Q: The target is N-acetyltransferase GCN5 from Bacteroidota: MPDVHLMPCTLAELYTLQDIAIRSYNDHYLYLWFDGGAWYVDRSFKEETLQEELTDPNAVFYLIYHDGELVGFLKLNLHQELESHTAEEALELERIYLTKAASGIGIGRKVVEFTKEVAAKLNKRMVWLKAMDSSRSVNFYEQNGFVKCGTYTLPFEQMKPEYRGMYVMKMEL

The starting design is a 70-residue minibinder: MTEEEKKERKEELKKSFKYGLEVFIINLIMAGWDPDDKDSEITKIVKGIKELFQVKLDNELKEFDEYLNS

How does it sit on the target?

A: All structures and outcomes here are computed rather than measured, so real binding may differ. The binder's first helix makes the contacts. Its S16 and Y19 rest on the target's loop residue P57, with Y19 also meeting target N58 and H79. Binder E22 hydrogen-bonds to that histidine. Binder N27 lies against target strand residues P8 and Y62, hydrogen-bonding to the tyrosine. Binder I26, I29 and M30 cover a target helix at F114, E117, V118 and K121.

Q: What would you anticipate from N27->Q + K50->R + D65->E + Y67->F in the binder?

A: A predicted decline. The longer Q27 only grazes target P8, V60 and Y62 and loses the hydrogen bond, though binder K18 gains a salt bridge to target E88. The other mutations lie on the second helix, off the interface, so Q27 is a plausible but unproven cause.

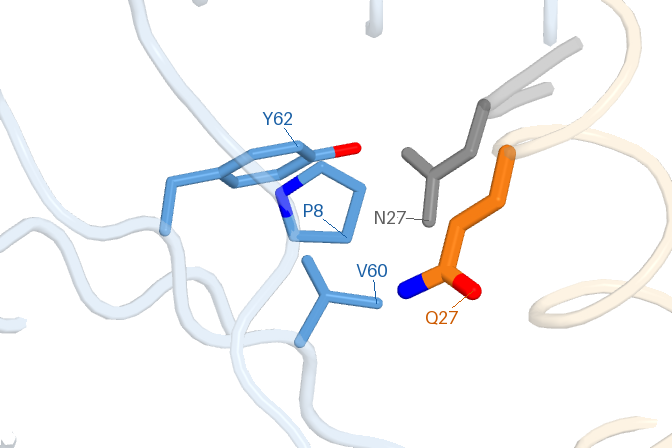
N27->Q near target P8, V60 and Y62, with the old side chain gray, the new one orange and target residues blue. Each close-up shows one of several predicted models, with close polar atoms joined by dashes; only those that persist from model to model count as bonds in the text.

Q: Does Y19->N + E22->R + V23->I + N27->I strengthen binding?

A: No, predicted binding gets far weaker, and the binder cannot be placed reliably. Isoleucine cannot make N27's hydrogen bond to target Y62, and asparagine lacks Y19's broad ring for covering the target loops. Either loss may contribute.

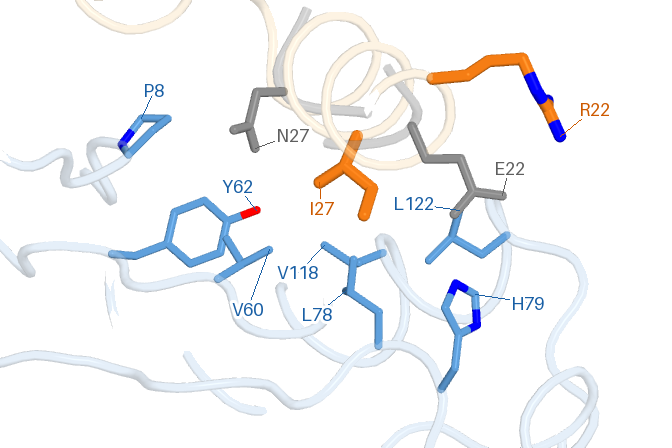
N27->I and E22->R near target P8, Y62, H79 and L122.

Q: Could Y19->R + E22->K + N27->E + M30->R give the binder a tighter hold?

A: No, a much looser hold is expected, with no dependable pose. The variant reverses the charge beside target H79 and puts arginine where methionine meets the nonpolar target F114 and V118, probably a poor home for a charge.

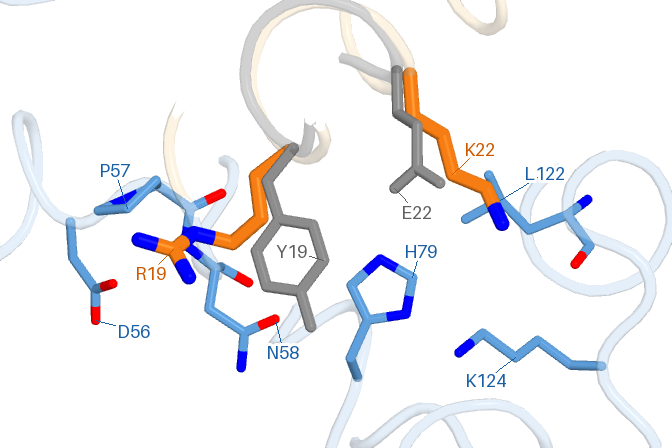
E22->K and Y19->R, laid onto the earlier design's pose, near target P57, N58 and H79.

Q: Does Y19->A + I26->V + N27->H + M30->S do anything to binding at all?

A: Yes, it greatly weakens predicted binding and leaves the placement uncertain. Shrinking Y19, I26 and M30 removes surface that covers the target's loops and helix, while N27 changes too, so the blame cannot be divided.

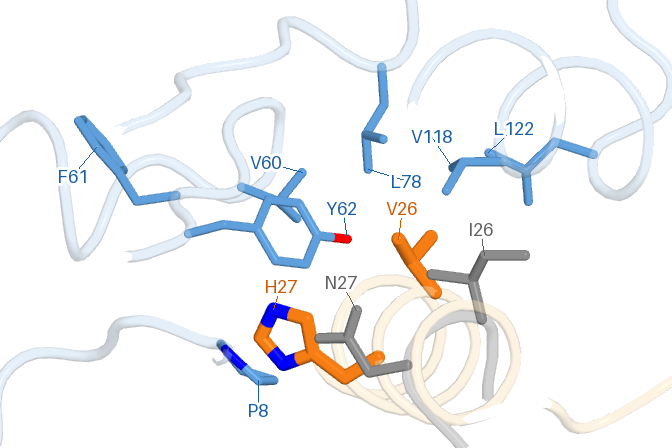
N27->H and I26->V near target P8, Y62, V118 and L122.

Q: I'm thinking about S16->K + G20->A + E22->D + I29->M. Worth it?

A: Probably, yes. A gain in binding is predicted, making this the best design so far. K16 and M29 keep the contacts with target P57 and K121, respectively, and A20 now brushes P57. The shorter D22 retains the hydrogen bond to target H79 and also nestles against it, while binder M30 reaches target K121. A snugger acid may help, as may alanine's greater preference for helices than glycine's. All four mutations carry forward.

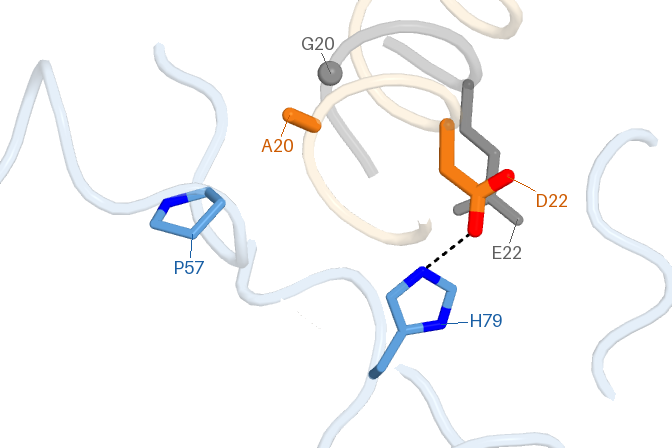
E22->D and G20->A near target P57 and H79.

Q: What outcome would you expect from adding K6->R + V23->G + N27->Q + K50->R?

A: Essentially no predicted change, so these are not kept. G23 gives up valine's firm contact with target V60. Q27 still meets target P8 but loses the bond to Y62, and neither arginine steadily touches the target. Losing that bond is apparently tolerable here, unless another mutation offsets it.

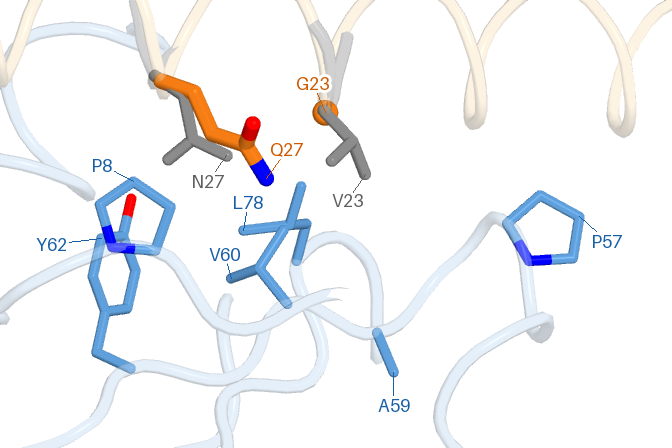
N27->Q and V23->G near target P8, V60, Y62 and L78.

Q: Does K16->I + D22->H + I26->Q + M30->E make binding stronger?

A: No, modelled binding falls sharply, and no clear arrangement emerges. Binder I26 and M30 ordinarily cover target F114, V118 and L122. Polar replacements probably suit that oily patch badly, and E30 could repel target E117.

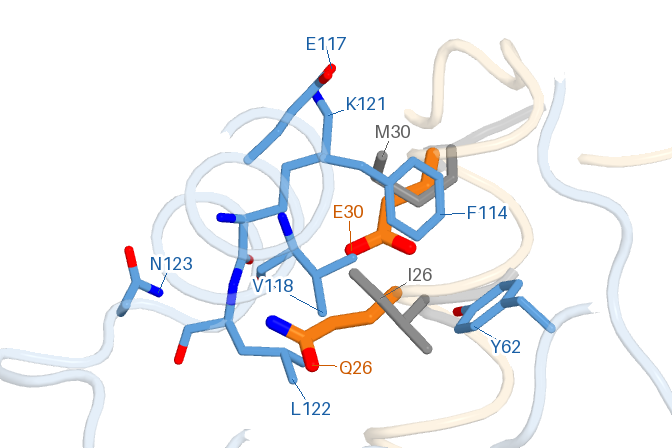
M30->E and I26->Q, laid onto the earlier design's pose, near target F114, E117, V118 and L122.

Q: Could K18->I + Y19->I + A20->L + I26->K tighten the grip?

A: No, the predicted grip is far looser, and the new contacts cannot be read. Likely costs are the loss of Y19's ring from target P57, N58 and H79, and a lysine charge facing target V118 and L122.

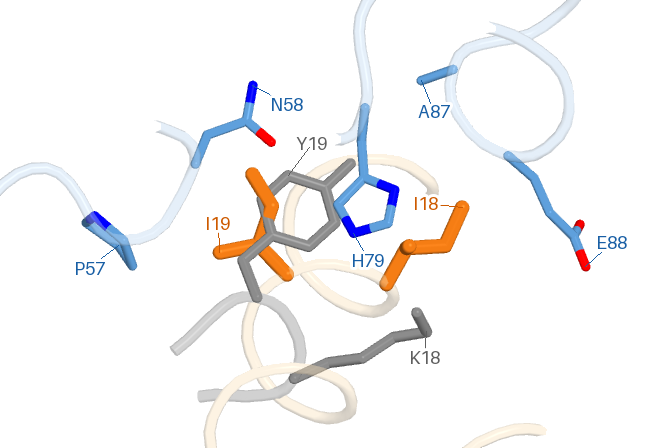
Y19->I and K18->I near target P57, N58, H79 and E88.

Q: Does K16->E + A20->L + I26->A + N27->M affect binding?

A: Yes, it is expected to weaken it severely, with no settled pose. Alanine has less reach than I26 toward the target helix, and methionine lacks N27's amide for bonding to target Y62. L20 might also crowd target P57.

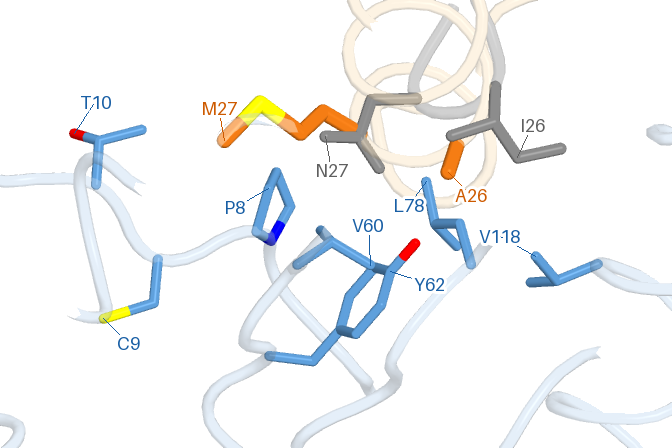
I26->A and N27->M near target P8, Y62, L78 and V118.

Q: Is I26->A + M30->A worth trying?

A: Probably not; binding is predicted to fall. Both positions lose target V118 and K121. A26 instead meets target L78 and makes a backbone hydrogen bond to Y62, while A30 sits against target L6, P8, Y62 and F114. Binder D22, I25 and M29 pick up contacts on the target helix, but Y19 leaves target P57 and N27 loses its hydrogen bond. The larger side chains seem to keep the binder aligned.

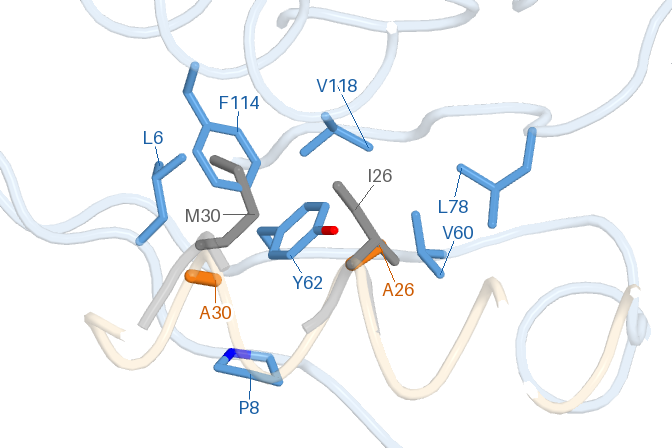
M30->A and I26->A, with the old binder laid onto the new pose, near target P8, Y62, L78 and F114.

Q: What would you anticipate for K18->L + M30->W?

A: A steep predicted decline, without a trustworthy pose. Binder K18 only skims target H79, whereas M30 fits among target F114, E117, V118 and K121. The likelier culprit is therefore tryptophan, whose rigid bulk may not fit where flexible methionine does.

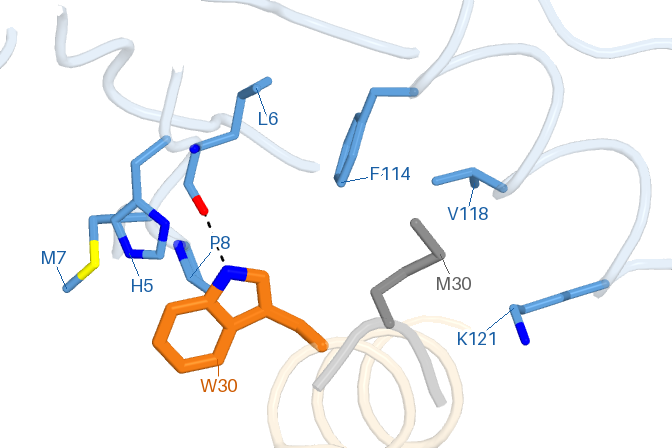
M30->W near target P8, F114, V118 and K121.

Q: Does K16->L + Y19->S + M29->W + M30->W strengthen binding?

A: No, predicted binding is far weaker, and the binder shifts. L16 and S19 still meet target P57, and S19 hydrogen-bonds to target N58. W29 spreads over target F114, E117 and K121, while W30 lies against target M7, P8 and F114 and bonds to the backbone of L6. Meanwhile binder N27 loses its P8 contact and Y62 bond, and binder I26 leaves target K121. The new contacts apparently do not make up for the disturbed fit.

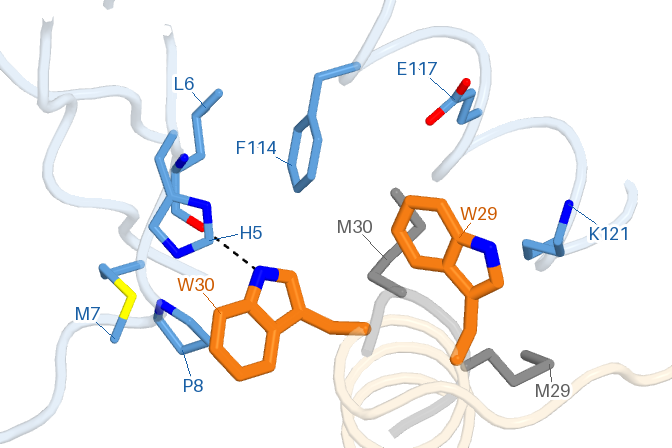
M30->W and M29->W near target L6, P8, F114 and K121.

Q: Could K16->L + D22->N + N27->I + M29->Y give a tighter hold?

A: No, the computed hold is much looser, and the binder's position is unresolved. The side chains that hydrogen-bond to target H79 and Y62 both change, one losing its charge and the other its polarity, which may explain the drop.

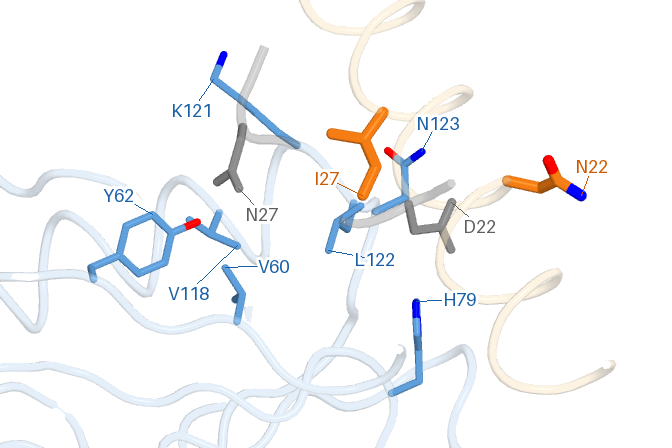
D22->N and N27->I, laid onto the earlier design's pose, near target Y62, H79 and L122.

Q: Does Y19->T + N27->M make any difference?

A: Yes, predicted binding drops greatly, with no reliable placement. Threonine is probably too small to span target P57, N58 and H79 as tyrosine does, and methionine is a poor substitute for the amide beside target Y62. Their separate effects are unknown.

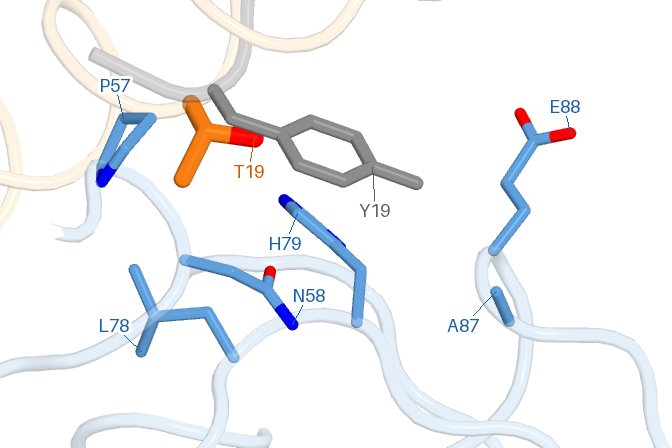
Y19->T near target P57, N58 and H79.

Q: How about F24->I + I26->V? Is that worthwhile?

A: Probably, yes. Binding is predicted to improve, and both mutations join the best design so far. V26 keeps isoleucine's contacts with target V118, K121 and L122, and binder D22 now reaches L122 too. Valine is still branched and nonpolar, and may let the helix settle closer. Binder position 24 has no lasting target contact before or after, but could contribute through the fold.

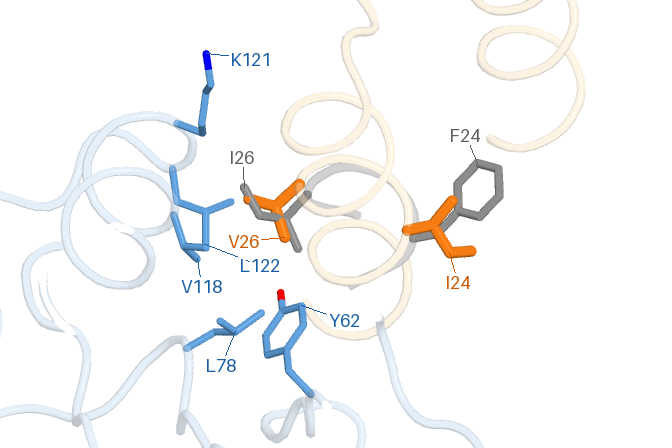
I26->V and F24->I with target V118, K121 and L122.

Q: What would you expect from N27->L + M29->Y?

A: A large predicted decline, with the pose left in doubt. Leucine is close to asparagine in size but cannot hydrogen-bond to target Y62, suggesting that polarity matters there. Replacing methionine with a stiff ring against target K121 may also cost something.

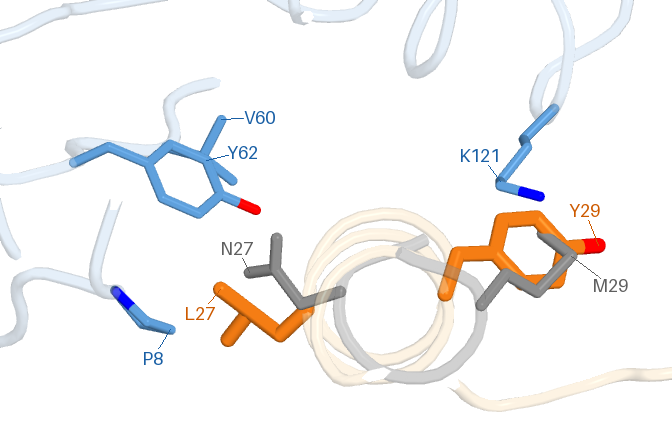
N27->L and M29->Y near target P8, Y62 and K121.

Q: Does A20->M + L21->V + V23->P + N27->M make binding stronger?

A: No, it is predicted to be far weaker, and no convincing complex emerges. Proline replaces the valine resting on target V60 and may kink the binding helix, since it cannot donate a backbone hydrogen bond. The amide facing target Y62 is also gone.

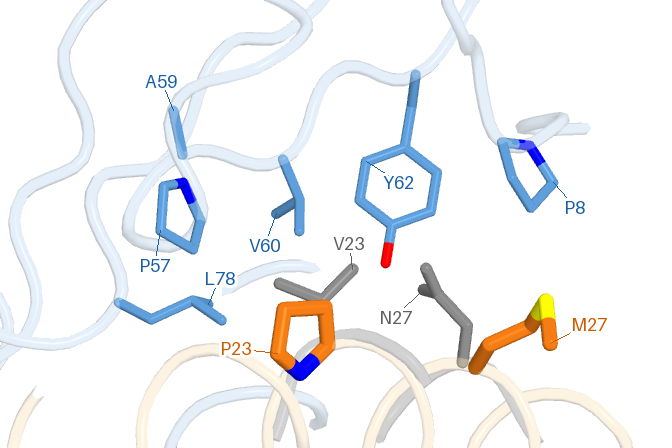
V23->P and N27->M near target P8, V60 and Y62.

Q: Could F17->Y + V23->G + I25->K + E51->A tighten the hold?

A: Yes, a tighter hold is predicted, and all four are kept. The contacts do not explain it. G23 only brushes target V60 and L78, binder D22 loses target L122, and binder positions 17, 25 and 51 make no steady contact in either form.

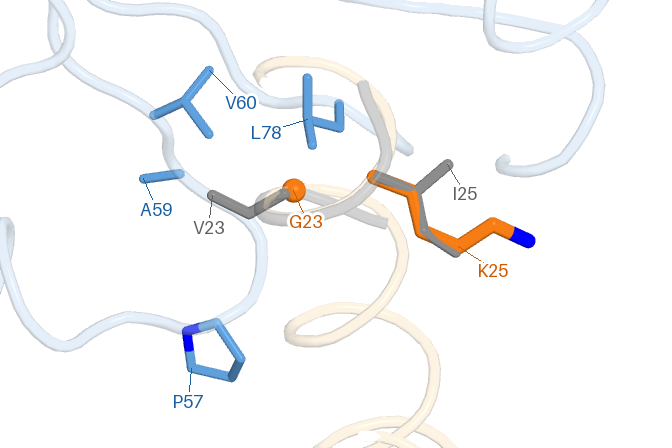
V23->G and I25->K with target P57, V60 and L78.

Q: Which design is best overall?

A: That last variant, predicted to bind far better than the start, with a confidently modelled interface. It carries S16->K + F17->Y + G20->A + E22->D + V23->G + F24->I + I25->K + I26->V + I29->M + E51->A, giving: MTEEEKKERKEELKKKYKYALDGIKVNLMMAGWDPDDKDSEITKIVKGIKALFQVKLDNELKEFDEYLNS

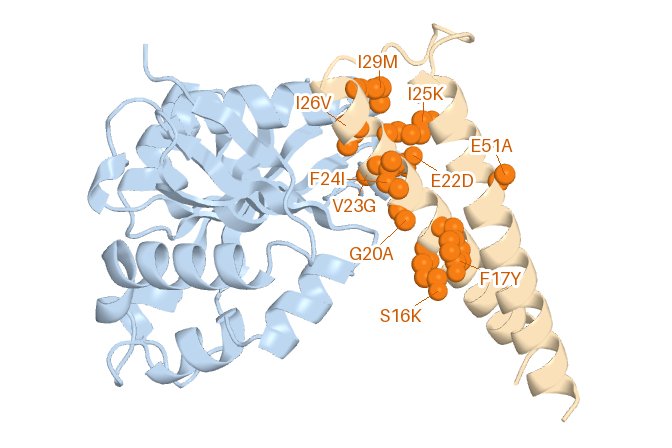
The whole final complex, with the target pale blue, the binder pale orange and side chains that differ from the start as orange spheres.

Q: So what does this target want from a binder?

A: The predictions favor one helix presenting positions 19, 22, 26, 27, 29 and 30. Toward the target's loops, they favor tyrosine at 19 across P57, N58 and H79, and an acid at 22 bonding to H79. Toward its strands, they favor asparagine at 27 against P8 and Y62, though glutamine is tolerated in one combination. Toward its helix, they favor medium-sized nonpolar side chains: valine or isoleucine at 26 against V118, K121 and L122, methionine at 29 along K121, and methionine at 30 over F114, E117, V118 and K121.

They disfavor variants that remove the ring at 19, make 27 nonpolar, put alanine or polar or charged residues at 26 and 30, add aromatic bulk at 29 or 30, or place proline mid-helix. Every variant combines mutations, so each of these preferences is an inference.